# Minibinder variants against a KTSC domain-containing protein

The starting design is a 92-residue minibinder that lays its β-strands against a KTSC domain-containing protein. All structures and binding outcomes described here are computed, and none comes from an experiment.

Target sequence: MEVIKELEKEFIKNKERFVQIGYNPQTKVYLYKRIFPRGAIVYEVFKRRINKRFNCISYPGGNAFGYWALTFPKYEQAKYYLDNGFIKPS

Starting binder sequence: DSDVHFEAKDPNTQVNYTKKQKKRAKKIVKFLRKLLGPKIEIRYQPIGKLLVVVSKEDLKKLLKSGKNLNITVYQNDPKAEVSVITIPLDLN

This is the structural model for those sequences.
Amino acid sequence: MEVIKELEKEFIKNKERFVQIGYNPQTKVYLYKRIFPRGAIVYEVFKRRINKRFNCISYPGGNAFGYWALTFPKYEQAKYYLDNGFIKPS
Amino acid sequence: DSDVHFEAKDPNTQVNYTKKQKKRAKKIVKFLRKLLGPKIEIRYQPIGKLLVVVSKEDLKKLLKSGKNLNITVYQNDPKAEVSVITIPLDLN
């Protein structure tokens, strides 16, 4: 049995605060609020991704965006992917 | 700082862009980095557009440049230090 370290619900990286505001186990999509040092917010959604080398759930790095992670300025844009998975809206 | 593991992209495949969209994206990225600096955060989006996170100062520079990029500006908080913009990769 593998014990997988789950993503922290809140963490700081490079003076930005990341807060998990959703995970949908049906779509396996996370939604995080990314908060810049002076309070600006963008929303990040990404697929649950197990890194077997580190036995943890990965947060997307910058180069993951456009592949298994997306950024949106509005909560409702990001919520669509949380609810529906990575299916392009038409 | 946290010990959260940040993972880069796996494959070389970008989102499903056409050759024309890829060529336009390269031109826009080059222009933006020349105008606004090499560290500007530019992200590909799934429906043929770029998303750029810009400071308020950089947005002003971009708007004053006169380059017609058909930019859409989003603001979540008028006091915020950044704006989010999108730039379409298809010319009409």

On the binder's first strand, E41 and R43 form salt bridges with target R34 and E44, respectively, and Q45 hydrogen-bonds to the backbone of target T71. Binder L51, V53, V82 and V84 cover a largely nonpolar target surface around F36, F72 and P73. The binder's N-terminal loop stretches across target F11, N51 and Y59. Each round edits the working design, the best predicted binder so far, beginning with this sequence.

## Loops flanking the strands

Round 1 makes the edit Q14M in the binder's N-terminal loop, where the glutamine only grazes target G66 and Y67. Predicted binding is about the same, and the edit is not kept. M14 forms backbone hydrogen bonds with those residues and lies against target L70, Y81, F86, I87 and K88. The added contacts bring no evident advantage.

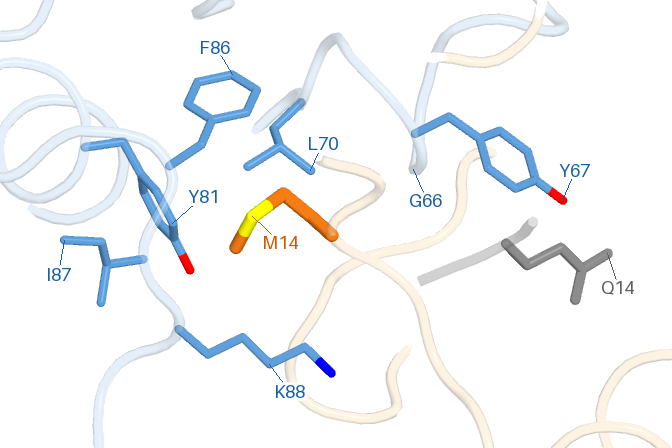
Q14M with target G66, Y67, L70, Y81 and F86, the old binder overlaid on the new pose; the old side chain is gray, the new one orange and target residues blue. Dashes in these pictures mark polar contacts in a single prediction; only those that persist from model to model count as bonds in the text.

Round 2 tests N76V at a loop position that lightly brushes target I41 and P73. The variant is a comparable predicted binder, so N76 stays. Valine makes no lasting contact with the target, and the asparagine probably contributes little at this stage.

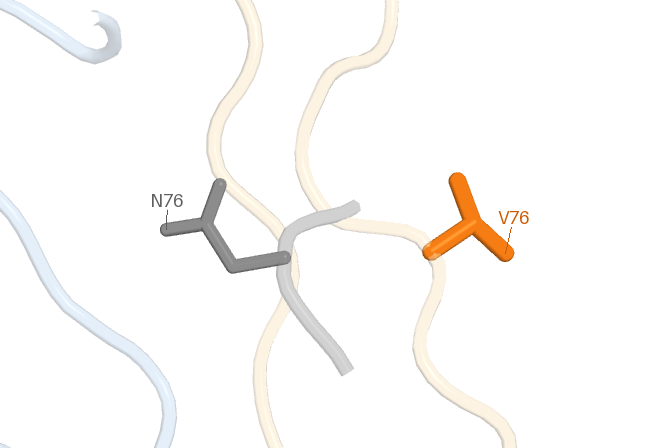
N76V, with the old binder overlaid on the new pose and no target residue near enough to draw.

In round 3, A80I enlarges a loop alanine that rests on target A40. Predicted binding is essentially unchanged, and alanine is retained. Isoleucine meets the same residue, suggesting that its extra bulk finds no further surface to cover.

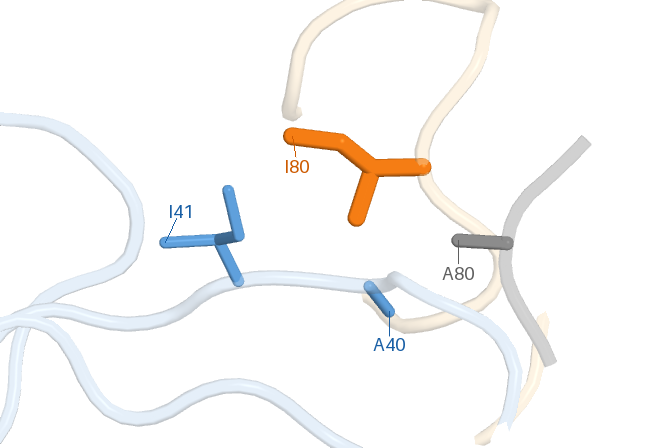
A80I beside target A40 and I41.

## The first strand

Round 4 introduces E41N, replacing the glutamate that pairs with target R34 and sits near the like-charged target E44. The result is a poorer predicted binder and is set aside. It has no reliably modelled pose, but a neutral amide cannot form the salt bridge, which is the likely cost.

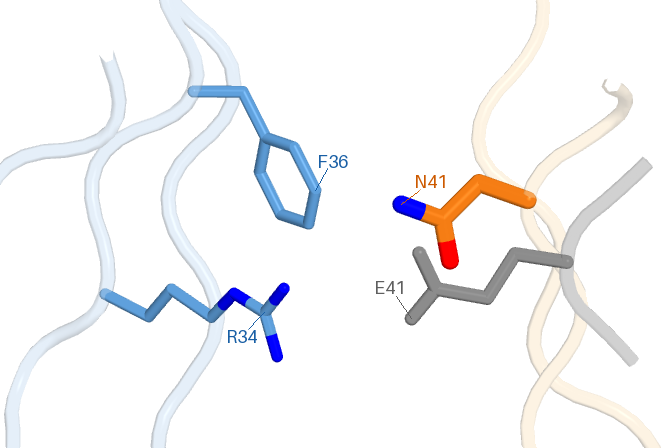
E41N with target R34 and F36.

Round 5, Q45Y, changes the glutamine that hydrogen-bonds to the backbone of target T71. Tyrosine gives a poorer predicted binder, and Q45 remains. The variant's placement is uncertain; plausibly, the large, rigid ring cannot present a hydrogen-bond donor where the amide does.

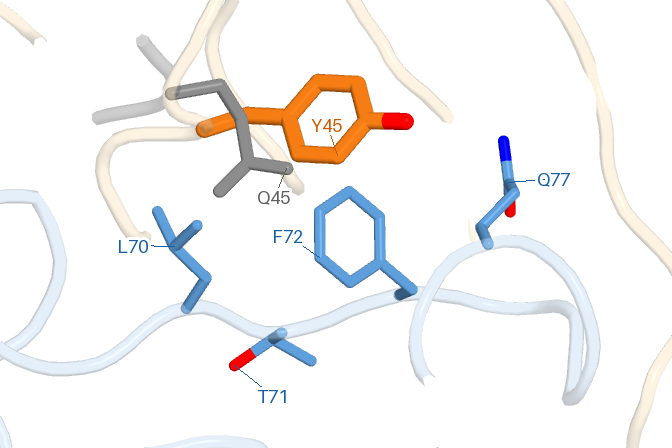
Q45Y overlaid on the earlier design's pose, with target L70, T71, F72 and Q77.

The edit in round 6 is R43E. The arginine, though close to the positive target R34, forms a salt bridge with target E44, touches F65 and hydrogen-bonds to T71. This variant is a poorer predicted binder and is dropped. No dependable pose emerges, but glutamate would be expected to repel target E44 and lacks arginine's reach and donor groups.

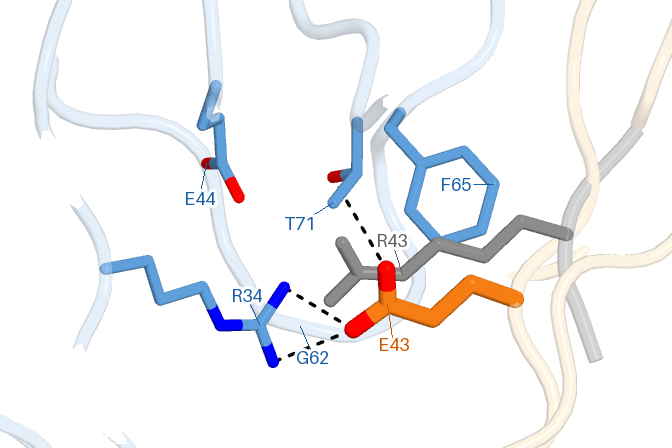
R43E among target R34, E44, G62, F65 and T71.

## The fourth strand and the N-terminal loop

Round 7 places V82W on the fourth strand, where valine contacts target F36. Predicted binding holds level, and the working design keeps valine. W82 hydrogen-bonds to the backbone of target P37, while binder A80 moves from target A40 to G39 and binder E81 gains a backbone-to-backbone bond with target R38. Binder E41 also comes near the like-charged target E16. Gains and losses may roughly cancel.

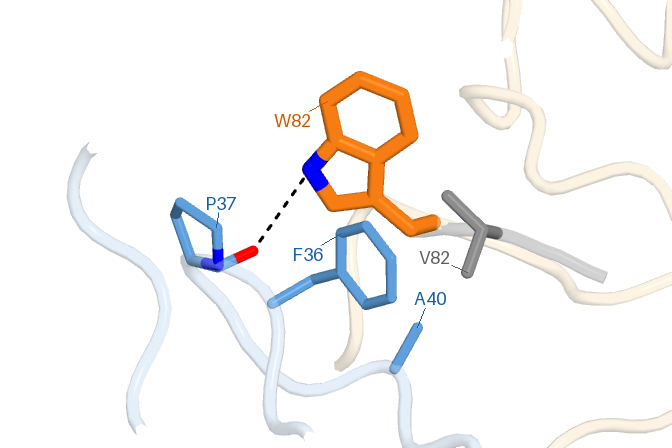
V82W with target F36, P37 and A40.

Round 8 makes the edit H5N. The histidine lies against target N51, F54 and C56, hydrogen-bonds to N51 and shares a backbone hydrogen bond with target Y59. The variant is a better predicted binder and becomes the working design. The pose shifts, and N5 has no steady contact with the target. The benefit may therefore come from the rearrangement, since the asparagine's own contacts cannot explain it.

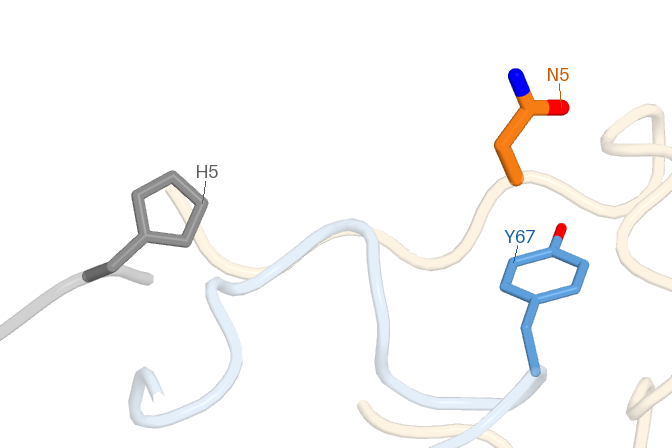
H5N near target Y67, with the old binder overlaid on the new pose.

In round 9, A8Q lengthens a loop residue that has no persistent target contact. It yields neither a better nor a poorer predicted binder and is not adopted. Glutamine also finds no partner, consistent with a position that contributes little to the interface.

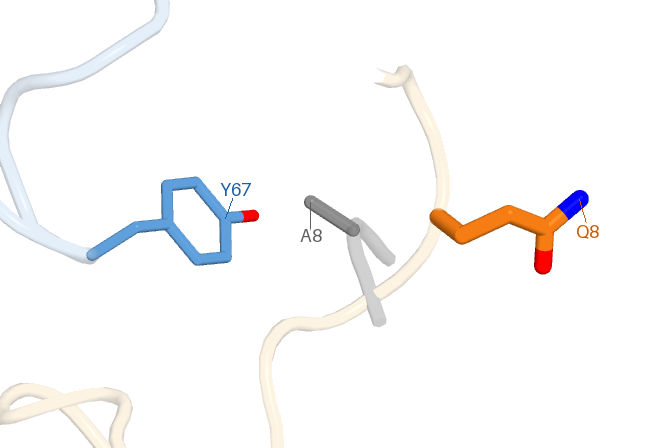
A8Q near target Y67.

## The charged patch around target R34

Round 10 tests R43H. In the working design, the arginine still sits near target R34, pairs with E44, contacts F65 and T71, and hydrogen-bonds to T71. Histidine makes a poorer predicted binder, so arginine stays. H43 still touches target F65 and T71 but loses the salt bridge and the hydrogen bond. Together with R43E, this suggests that the site needs a long, positive hydrogen-bond donor.

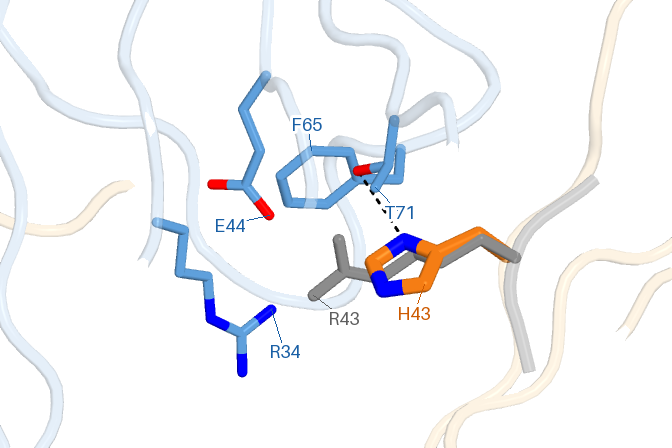
R43H with target R34, E44, F65 and T71.

Round 11, E41R, reverses the charge of the residue paired with target R34. The variant is a far poorer predicted binder and is discarded. It cannot be placed on the target with confidence. The ordering at this position fits an electrostatic explanation: asparagine removes the attraction to target R34, and arginine turns it into repulsion.

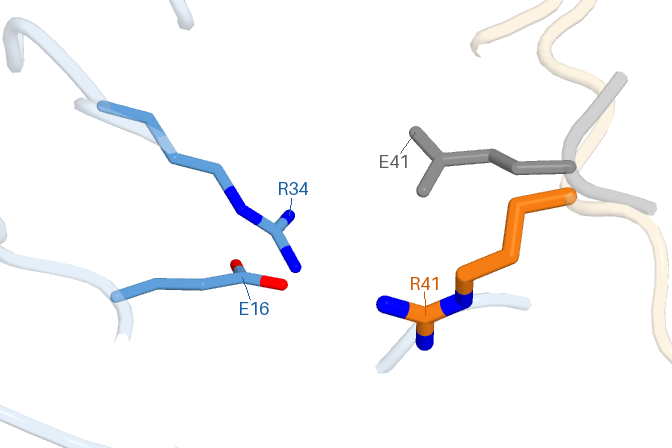
E41R with target E16 and R34.

## The N-terminal loop and the loop before the fourth strand

Round 12 applies A80L to the alanine resting on target A40. Predicted binding is much as before, and A80 is kept. Leucine reaches target G39 as well as A40, but, as with isoleucine, these small residues seem to offer little to a larger hydrophobic side chain.

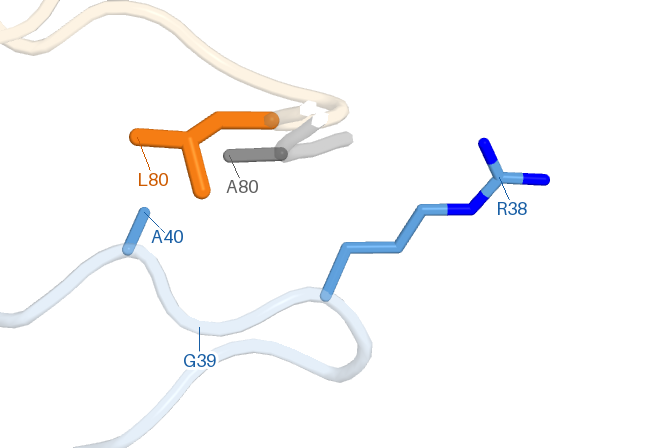
A80L beside target R38, G39 and A40.

Round 13 makes the edit D3L. The aspartate pairs with target K5 in the starting pose but has no stable target contact in the working design. A poorer predicted binder results, and D3 is retained. Leucine has no stable contact either, so the interface contacts leave this outcome unexplained.

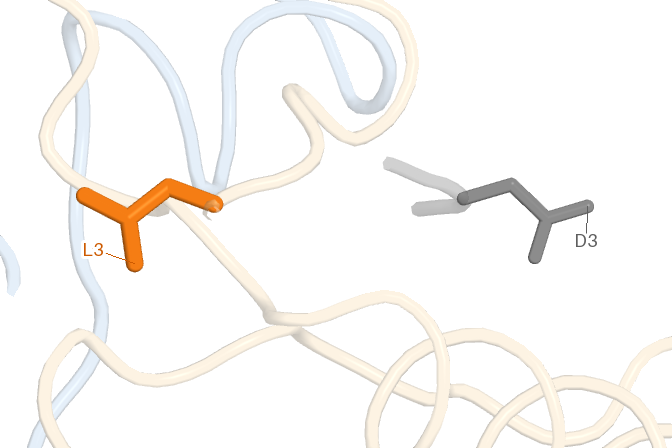
D3L, with the old binder overlaid on the new pose and no target residue within drawing range.

In round 14, Q14W replaces a glutamine that now touches target L70, F86 and I87 and hydrogen-bonds to the backbones of target G66 and I87. The two designs are similar predicted binders, and the edit is left out. Tryptophan merely skims target G66. As with Q14M, the extent of contact at this position is a weak guide to the outcome.

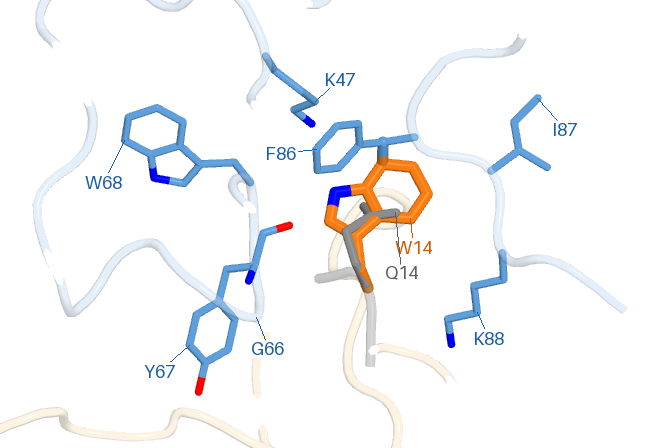
Q14W with target G66, Y67, W68, F86, I87 and K88.

Round 15 tests E81W, at a loop glutamate lying against target P37. There is no clear change in predicted binding, so E81 remains. Tryptophan contacts target P37 and R38, while binder A80 loses its contact with target A40, possibly an even exchange.

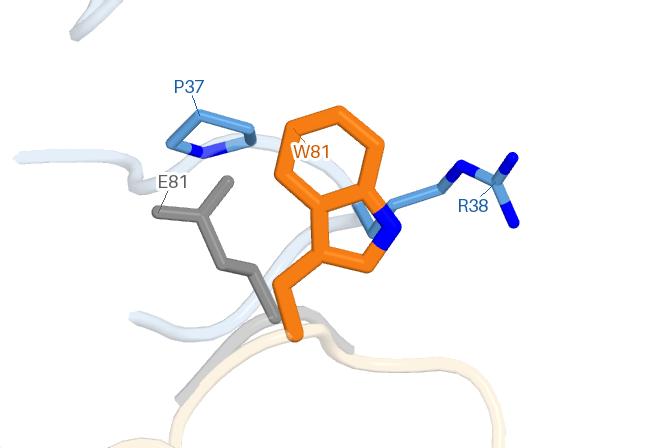
E81W with target P37 and R38.

Round 16 introduces V4F, where valine sits against target F65 and Y67. Phenylalanine gives a better predicted binder and joins H5N in the working design. F4 lies against target G66 and Y67, while binder Q14 no longer rests on target I87, nor binder A80 on target A40. A flat ring may cover the exposed glycine backbone and neighboring tyrosine better than a short, branched side chain does.

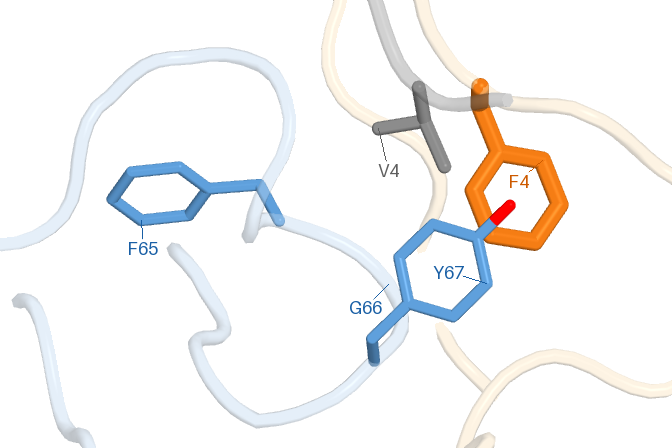
V4F with target F65, G66 and Y67.

## The target's R38–A40 turn

Round 17, V82D, puts a charged residue in place of the valine contacting target F36. The variant is a better predicted binder, and the edit is carried forward. D82 nestles against target R38 and A40 and hydrogen-bonds to the backbones of G39 and A40. Its carboxylate probably accepts bonds from the turn's backbone NH groups, which neither a valine nor a tryptophan side chain can do. Other contacts also change and may contribute: binder N76 gains a bond to the backbone of target I41, Q14 switches its bond from target I87 to F86, and K79 loses one to target R38.

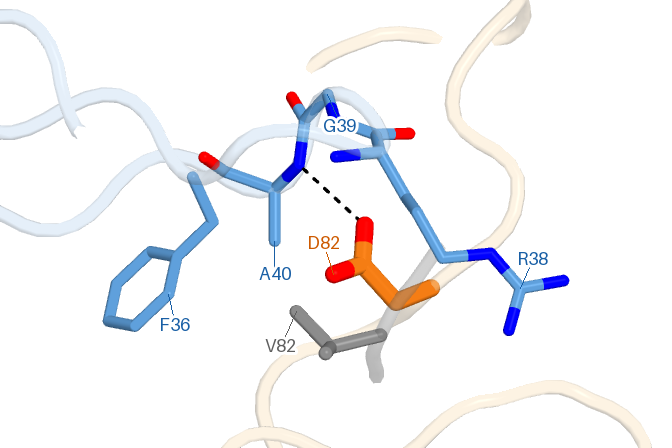
V82D with target F36, R38, G39 and A40.

## The surface around target L70 and T71

Round 18 makes the edit Q45D, at the glutamine bonded to the backbone of target T71. This produces a far poorer predicted binder, and Q45 stays. Aspartate makes only marginal contact with target T71 and F72. Binder Q14 also loses its contact with target L70 and its bond to F86, and binder V15 loses its backbone bond to target G66. Read alongside Q45Y, this points to a need for a well-placed donor, which the shorter, negative aspartate lacks.

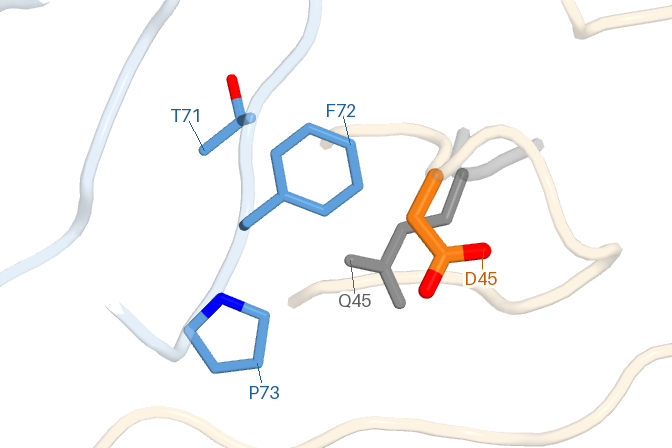
Q45D with target T71, F72 and P73.

Round 19 tests Q14P. The glutamine currently touches target L70 and F86 and hydrogen-bonds to the F86 backbone. With proline the design is a better predicted binder, and it becomes the working design. P14 fits against target G66, Y67, L70 and F86. Because methionine and tryptophan bring no gain, proline's restraint of the loop is a likelier cause than hydrophobicity alone, although those edits are made in different working designs.

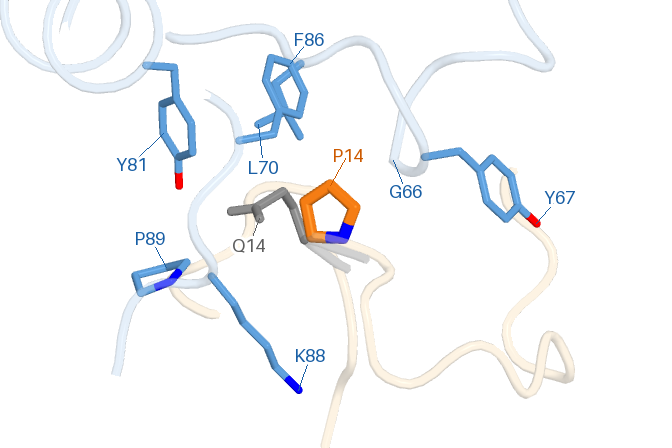
Q14P with target G66, Y67, L70, Y81 and F86.

## The whole interface

The best design of the series carries V4F, H5N, Q14P and V82D. It is a far better predicted binder than the start, and its interface is modelled with confidence.

Final binder sequence: DSDFNFEAKDPNTPVNYTKKQKKRAKKIVKFLRKLLGPKIEIRYQPIGKLLVVVSKEDLKKLLKSGKNLNITVYQNDPKAEDSVITIPLDLN

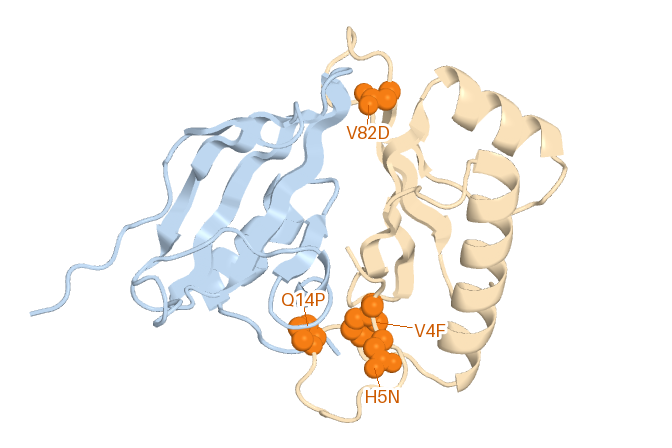
The whole final complex, with the target pale blue, the binder pale orange and the side chains that differ from the start as orange spheres.

The predictions favor a specific polar set on the binder's first strand: glutamate at 41 to pair with target R34, arginine at 43 to lie on target F65 and bond to T71, and glutamine at 45 to reach the T71 backbone. The salt bridge from R43 to target E44 appears in earlier models but not in the final one. Binder P46, L51, V53, Y74 and V84 supply the surrounding nonpolar contact, though no edit tests them.

Around this center, the predictions favor an aromatic ring at binder position 4 and proline at 14, both against target G66 and Y67, and aspartate at 82 to bond with the backbone of target G39 and A40. Asparagine is preferred to histidine at binder position 5, apparently through its effect on the pose.

Extra hydrophobic bulk at binder positions 80 to 82 brings no predicted benefit. The changes to avoid are removing or reversing the charge at 41 or 43, replacing the amide at 45 with an acid or a large ring, and exchanging D3 for leucine.